User: I have a nanobody to improve against a plant protein. What is the target, and where does the binder sit?
Target sequence: MMQIYESLKAWLFKKKDEKAIKEELVESLKVLEGELGDGPYFGGRESIGFLDLVLVSYYTWLLAFEKDLKLNMESQCPKMLEWGKRCLQNKVISNNLADPLEIYEFVLKMRNMSSLA
Starting binder sequence: QVQLQQSGGGLVQAGGSLRLSCAASGRDLDLYSFGWFRQAPGKEREFVGGIRWRLGATTYADSVRGRFTISRDDAKATVYLQMNSLKPEDTAVYYCATGSFLRNRYRESGYSIWGQGTQVTVSS

The predicted pose of the binder on its target:
């Protein structure tokens, strides 16, 4: 689902109101919870697949900005929170994703550069 | 800026238990992992275990799995290392550290802020 990407992109470049972006993100995450169902991974898989790899990269962005976006993933999308925790236990995946703190610093830097233009 | 103040430690007989504390002062802990490391005399510092604060996810070195437990107290901003079934080979200076949430969190290079260290001595 590409909506999460579009919402994060709009937030990064300040294209929309943050409340609207939060509402889009929560709606998208609830849809993904429905698609995850009872499975440990997407597609009814017992191990990480391609969709999980794509989505876990967005999950690290959501962790980085949860506070700024006023997301509450425990109350809004608990299955997605636990799914992401499960994916990040894989050392290859967690060692090869951008760290949430690095993501946060990157966005602050990019926004400063954008304000100079 | 996070600052780490360690407490606990001391001398205990083999088979005994100790709990180490690492109090974090500062702000927003959600984007950090906390790690416990130890250094025995004449040896390199090694990873003991860690916790991702936001997720509560713990990881342990094989040598301590099943004997040591890491927990946190959100209200006190404190990480604990509960050490049970202690052996003489657990004798070391124990350090808590904070740093990377994901990458290298089981390696010293993933951590930038360190506590002062706490001696643990296990007598036979």
């Amino acid at each position: 689902m590409m909506q999460i990407y579009e919402s994060l992109k709009a937030w990064l470049f300040k294209k929309k109101d943050e409340k609207a972006i939060k509402e889009e993100l929560v709606e998208s995450l609830k849809v993904l919870e429905g698609e995850l169902g009872d499975g440990p991974y997407f597609g009814g898989r017992e191990s990480i697949g391609f969709l999980d790899l794509v989505l876990v990269s967005y999950y690290t962005w959501l962790l980085a900005f949860e506070k700024d976006l006023k997301l509450n993933m425990e109350s809004q999308c608990p299955k997605m929170l636990e799914w992401g925790k499960r994916c990040l236990q894989n050392k290859v995946i967690s060692n090869n994703l951008a760290d949430p703190l690095e993501i946060y610093e990157f966005v602050l830097k990019m926004r400063n550069m954008s304000s100079l233009a | 800026q996070v600052q780490l103040q360690q407490s606990g430690g001391g001398l205990v007989q083999a088979g005994g238990s100790l709990r180490l504390s690492c109090a974090a002062s500062g702000r927003d802990l959600d984007l950090y992992s906390f790690g416990w490391f130890r250094q025995a005399p004449g040896k390199e510092r090694e990873f003991v275990g860690g916790i991702r604060w936001r997720l509560g996810a713990t990881t342990y070195a094989d040598s301590v799995r099943g004997r040591f437990t890491i927990s946190r107290d959100d209200a006190k901003a404190t990480v604990y290392l509960q050490m049970n079934s202690l052996k003489p080979e657990d004798t070391a200076v124990y350090y808590c550290a904070t740093g990377s949430f994901l990458r290298n969190r089981y390696r010293e290079s993933g951590y930038s802020i360190w506590g002062q260290g706490t001696q643990v001595t296990v007598s036979s």

Reply: The target is a GST C-terminal domain-containing protein from Cuscuta europaea, a parasitic dodder; the sequence may be one domain of it. Its site is mostly helical, with a short loop at A98 and D99. Greasy residues such as L63, L88, P100 and L101 lie among acidic ones (E66, E74, D99) and lysines (K67, K85, K91).

All three of the binder's CDRs take part. In CDR1, L31 and Y32 pack on the target's L101. In CDR2, R52 hydrogen-bonds the backbone of L88, while R54 forms salt bridges with E66 and E74. In CDR3, F101 and L102 cover P100 and neighboring residues. Structures and outcomes here are all computed, not measured, so any of them may be mistaken. Binder numbers simply count along the chain.

User: Start with CDR2. Does A57W compromise predicted recognition of the target?

Reply: Yes, the model expects recognition to suffer. A57 is small and packs only on the target's K85. W57 reaches K85, L88 and Q89, but the binder's R52 loses its contacts with L88. The bulk of tryptophan may cost more there than its added contact returns. The change is dropped.

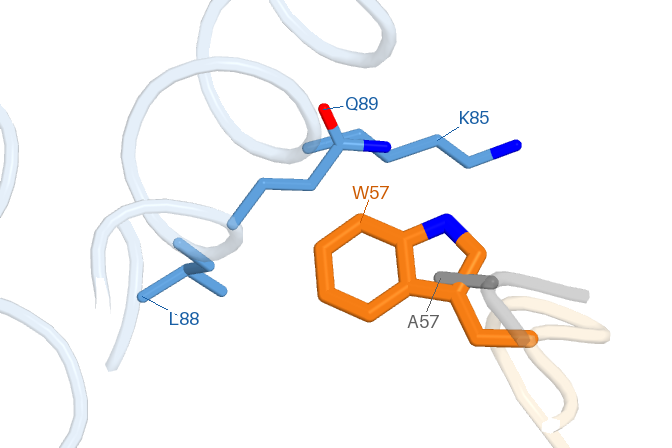
Close-up of A57W, with the old side chain in gray, the new one in orange and the target's K85, L88 and Q89 in blue. In every panel, a dashed line is a polar contact in that particular model; the text goes by what most predictions agree on, which may be fewer bonds.

User: In CDR3, does F101L leave the predicted affinity intact?

Reply: Yes, it is predicted to stay about the same. F101 packs on the target's L63 and P100, and its backbone hydrogen-bonds D99. L101 keeps the D99 bond and P100 but gives up L63. Elsewhere the binder's S100 and R105 gain hydrogen bonds, while R52 loses L88 and R54 loses E74. These gains and losses may roughly cancel. The best design so far keeps F101.

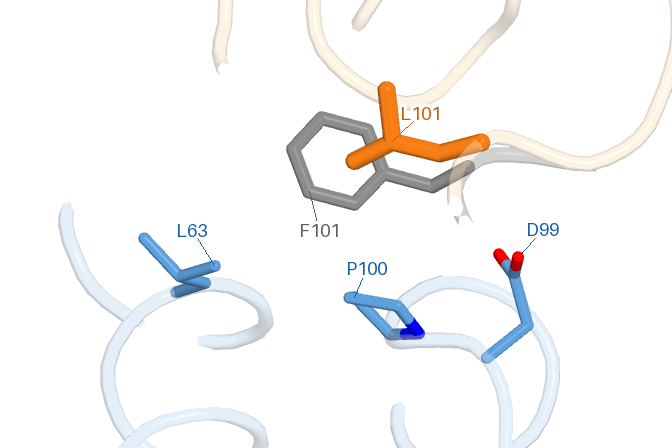
Close-up of F101L beside the target's L63, D99 and P100.

User: Would Y106P, also in CDR3, strengthen the predicted grip?

Reply: No, the grip is predicted to weaken. Y106 lays an aromatic ring against the target's K91. Proline is smaller and not aromatic, so that packing is probably lost, though the mutant's placement is too uncertain to read its contacts. Y106 stays.

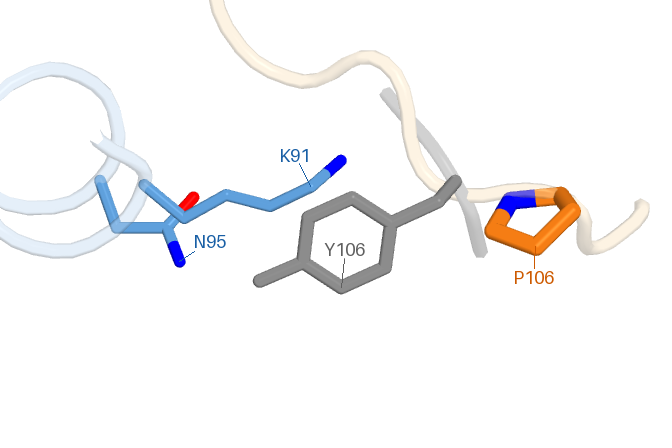
Close-up of Y106P, with the target's K91 and N95.

User: Is the L102Q mutant worth synthesizing if I want tighter binding?

Reply: No, it is predicted to bind far worse. The binder's L102 packs on the target's L88, S94, L97, D99 and P100, and its backbone bonds to D99. Glutamine is similar in size but polar, which likely suits this partly greasy surface poorly. No reliable pose shows what Q102 touches. L102 stays.

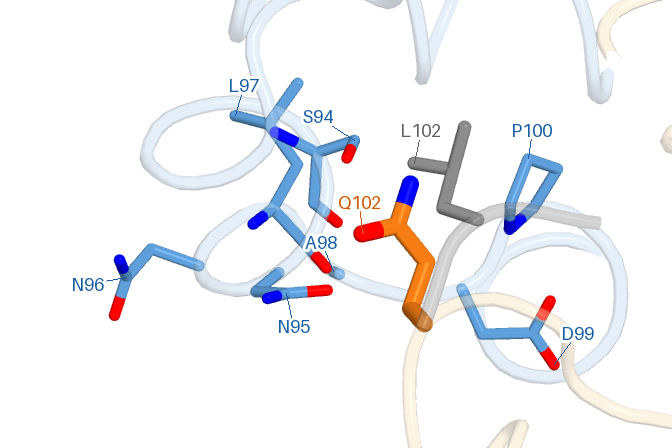
Close-up of L102Q among the target's residues S94 through P100.

User: Back in CDR2, which direction does predicted affinity move with R52Y?

Reply: Downward, and by a large margin in the predictions. R52's side chain hydrogen-bonds the backbone of the target's L88 and packs on that residue. Tyrosine lacks arginine's charge and long, flexible chain, so it may not replace those contacts; its modelled position is too unsure to check. The best design so far keeps R52.

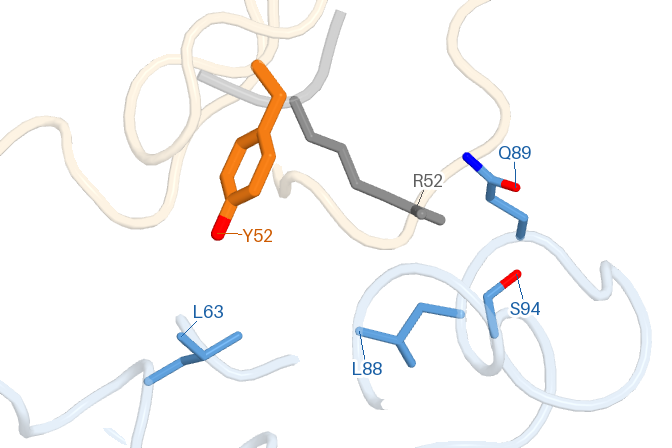
Close-up of R52Y near the target's L63, L88, Q89 and S94.

User: Compared with the best design so far, does R54N improve predicted binding?

Reply: No, binding is predicted to decline sharply. R54 sits between two acidic target residues, E66 and E74, and forms salt bridges with both. Asparagine is neutral and shorter, so it cannot form either one. The mutant has no trustworthy pose, but the lost charge is a likely reason. R54 stays.

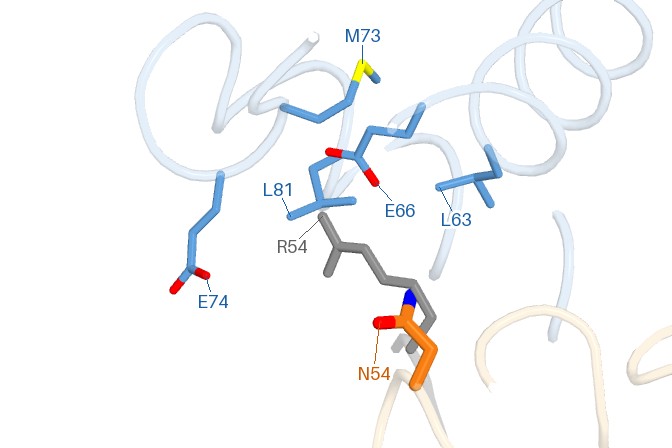
Close-up of R54N, with the target's L63, E66, M73, E74 and L81.

User: Does R52G compromise predicted recognition?

Reply: Yes, severely, by the predictions. Glycine has no side chain, so both the hydrogen bond to the target's L88 backbone and the packing on L88 must go. The rest of the mutant's interface can't be read with confidence. R52 is retained.

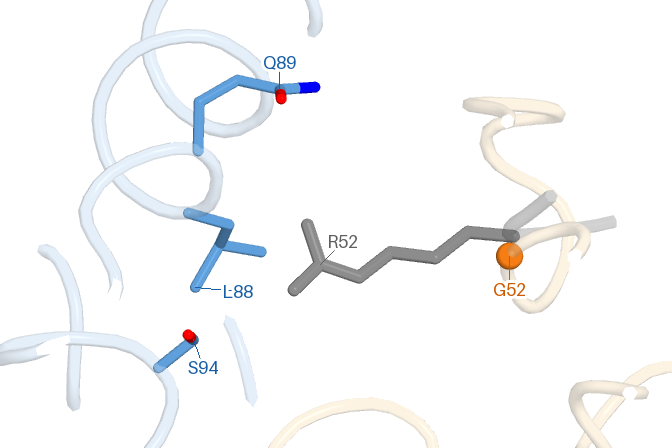
Close-up of R52G, with the target's L88, Q89 and S94.

User: What about R54K? It keeps the positive charge. Does predicted affinity stay intact?

Reply: No, affinity is predicted to drop, though less than with R54N. K54 holds the salt bridge to the target's E66 but loses the one to E74. The binder's R52 also loses L88, and A57 loses K85. Charge alone seems insufficient here; arginine's larger charged group may serve the two acids better. The change is not kept.

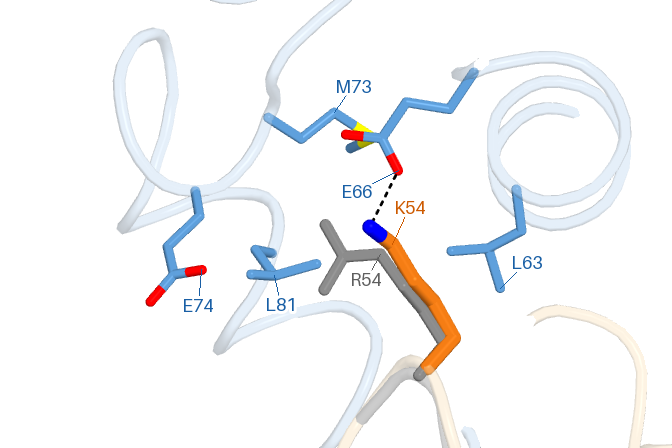
Close-up of R54K, with the target's L63, E66, M73, E74 and L81.

User: Would R52N strengthen the predicted grip?

Reply: No, it is predicted to weaken it, though less than R52Y or R52G. Asparagine can still hydrogen-bond, but it is shorter than arginine and uncharged, so it may not reach the target's L88 as well. Its contacts are not confidently modelled. R52 remains.

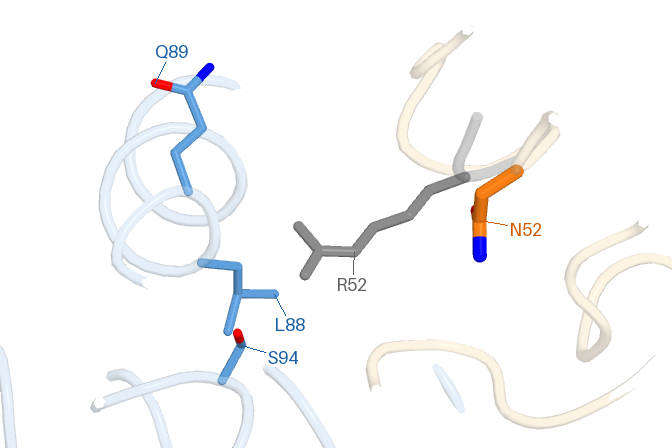
Close-up of R52N by the target's L88, Q89 and S94.

User: Is S100Y, in CDR3, worth synthesizing for tighter binding?

Reply: No, it is predicted to bind much worse. S100 is small and makes only slight contact with the target's D99. Tyrosine is far larger, and the likeliest problem is a lack of room for it, although no dependable pose confirms that. S100 stays.

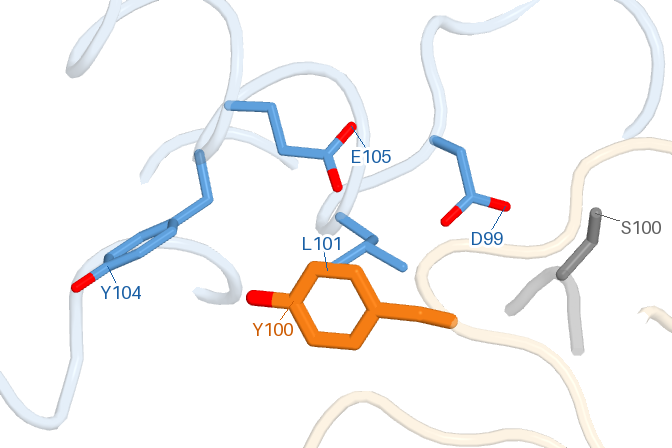
S100Y laid onto the earlier design's pose, with the target's D99, L101, Y104 and E105.

User: Return to position 57 with A57H. Which direction does predicted affinity move?

Reply: Upward, a plain predicted gain. A57 touches only the target's K85. H57 packs on K85, L88 and Q89, and its side chain hydrogen-bonds the K85 backbone. The binder's R52 keeps its bond to the L88 backbone and adds one to S94, though L55 loses its K85 bond and F101 its packing on L63. W57 reached the same three residues, so histidine's polar, smaller ring may be what helps. The best design so far now carries A57H.

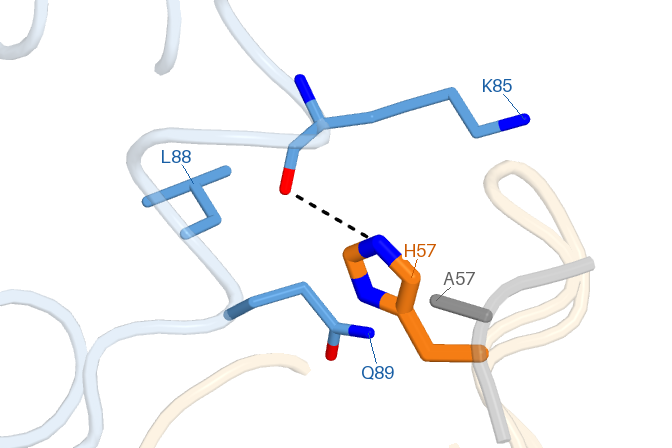
Close-up of A57H, with the target's K85, L88 and Q89.

User: On that design, does R52I improve predicted binding?

Reply: No, a large decline is predicted. R52 now hydrogen-bonds both the L88 backbone and S94 on the target. Isoleucine's side chain is purely greasy and can make neither bond. Its pose is unreliable, so nothing more can be read from it. R52 stays.

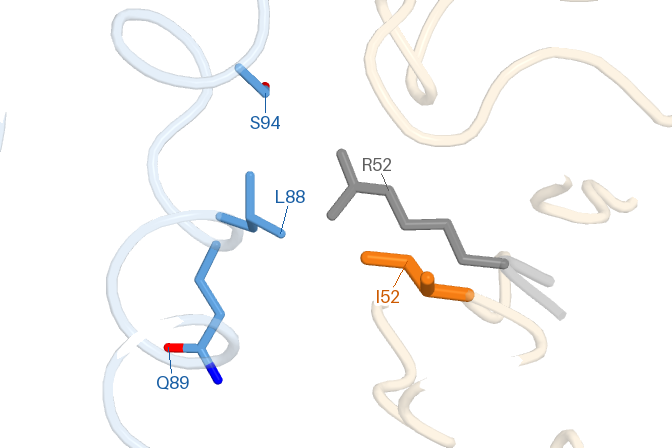
Close-up of R52I, with the target's L88, Q89 and S94.

User: Now F101L again, this time alongside H57. Does it compromise predicted recognition?

Reply: No, recognition is predicted to improve. With H57 present, F101 no longer packs on the target's L63, so leucine has less to lose: it keeps both the backbone bond to D99 and the packing on P100. The binder's S100 gains a hydrogen bond to D99, and L55 shifts onto L88, giving up L63 and K85. That altered setting may explain the difference from the first attempt. F101L joins A57H in the best design so far.

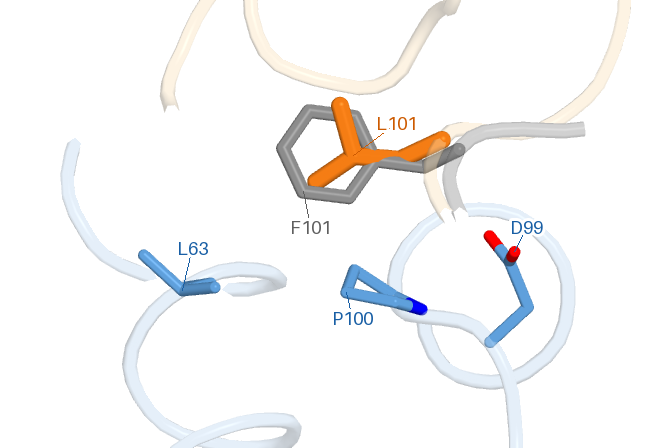
Close-up of F101L in the H57 design, with the target's L63, D99 and P100.

User: Next door, does R103N leave predicted affinity intact?

Reply: No, affinity is actually predicted to increase. That is surprising, because R103 forms a salt bridge with the target's E102 and hydrogen bonds around N95, L97 and D99, while N103 only grazes D99. The binder's neighboring N104 now hydrogen-bonds and packs on N95, but the contacts don't fully explain the gain. R103N is carried forward with A57H and F101L.

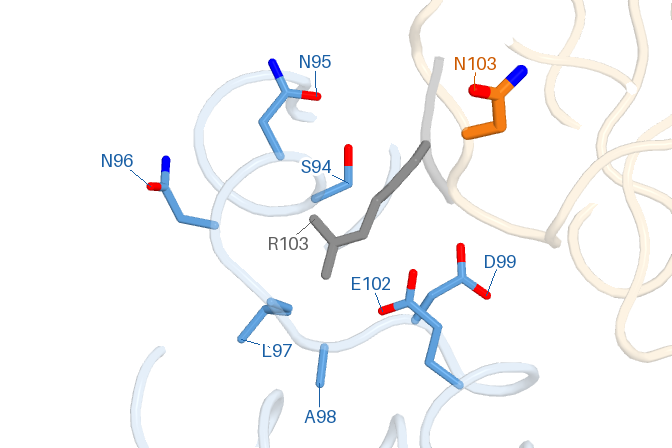
Close-up of R103N, with the target's S94 through D99 and E102.

User: Would R52Y strengthen the predicted grip on this newer design?

Reply: No, the grip is again predicted to weaken greatly. R52's hydrogen bonds to the L88 backbone and S94 disappear, and Y52 only skims the target's L63 and P100. The binder's L55 gains L63, while L31 loses P100. An aromatic ring evidently doesn't stand in for arginine in the model. R52 stays.

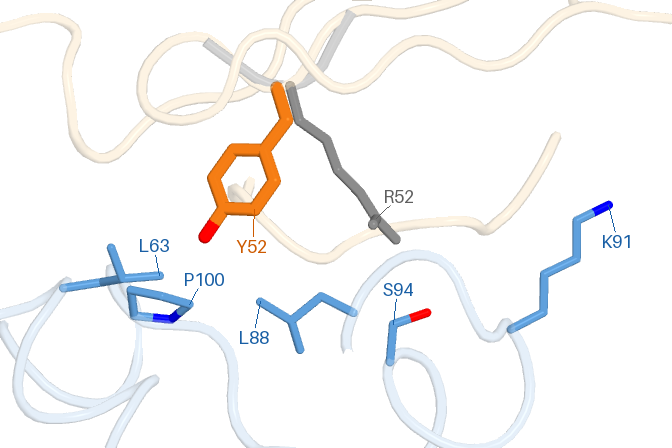
Close-up of R52Y in the newer design, with the target's L63, L88, K91, S94 and P100.

User: Is L102V worth synthesizing for tighter binding?

Reply: No, it is predicted to bind far worse. L102 packs on the target's L88, S94, D99 and P100. Valine is greasy too, but smaller, so it may fill the space less well. No sure pose is available to test that. L102 is kept.

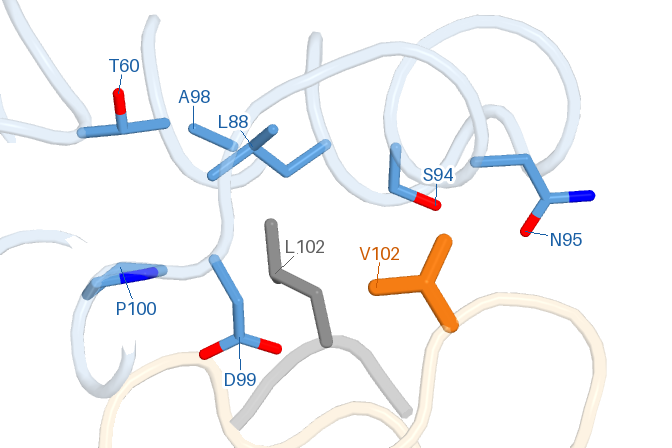
L102V laid onto the earlier design's pose, with the target's T60, L88, S94, N95, A98, D99 and P100.

User: Last, S100F. Which direction does predicted affinity go?

Reply: Downward, by a wide predicted margin. S100 now hydrogen-bonds the target's D99 and packs on D99 and L101. Phenylalanine cannot make that side-chain bond, and its bulk may not fit. Its contacts aren't reliably modelled. S100 stays.

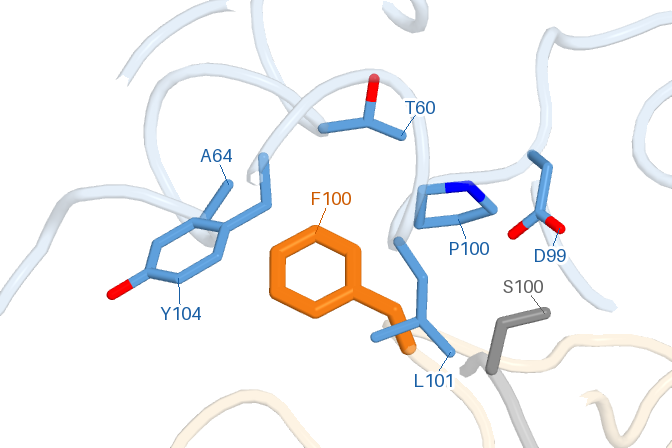
Close-up of S100F, with the target's T60, A64, D99, P100, L101 and Y104.

User: Which design comes out on top?

Reply: The one carrying A57H/F101L/R103N, predicted to bind far better than the starting binder.
Final binder sequence: QVQLQQSGGGLVQAGGSLRLSCAASGRDLDLYSFGWFRQAPGKEREFVGGIRWRLGHTTYADSVRGRFTISRDDAKATVYLQMNSLKPEDTAVYYCATGSLLNNRYRESGYSIWGQGTQVTVSS

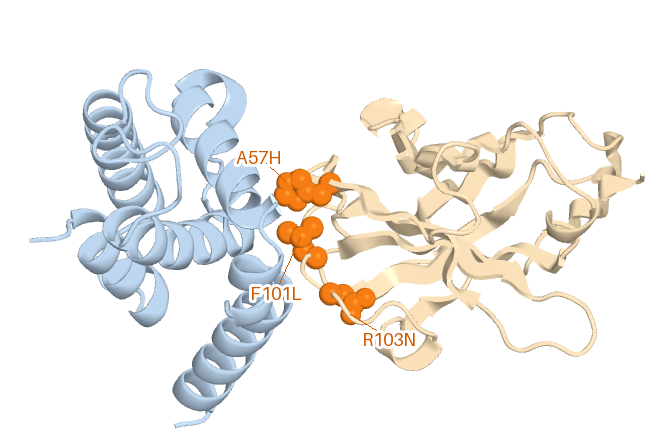
The whole final complex, target in pale blue and binder in pale orange, with the side chains changed from the start shown as orange spheres.

User: So what does this target want from a binder?

Reply: The predictions favor arginine at 52, to hydrogen-bond the L88 backbone and S94; tyrosine, glycine, asparagine and isoleucine all fall short. They favor arginine at 54 too, facing E66 and E74, since lysine is weaker and neutral asparagine weaker still. At 57, histidine beats both alanine and bulky tryptophan.

In CDR3, keep leucine at 102, where both a polar and a smaller greasy replacement cost a lot, and keep 100 small, avoiding large aromatics beside D99. Leucine at 101 is favored only in the H57 setting; before that it made little difference. Asparagine at 103 is favored for reasons the contacts leave unclear. Proline at 106 looks unwise, but it was tried only on the starting design, and the final model no longer shows Y106 among its contacts. L31 and Y32 appear to support the greasy patch around L101, though no change tests them.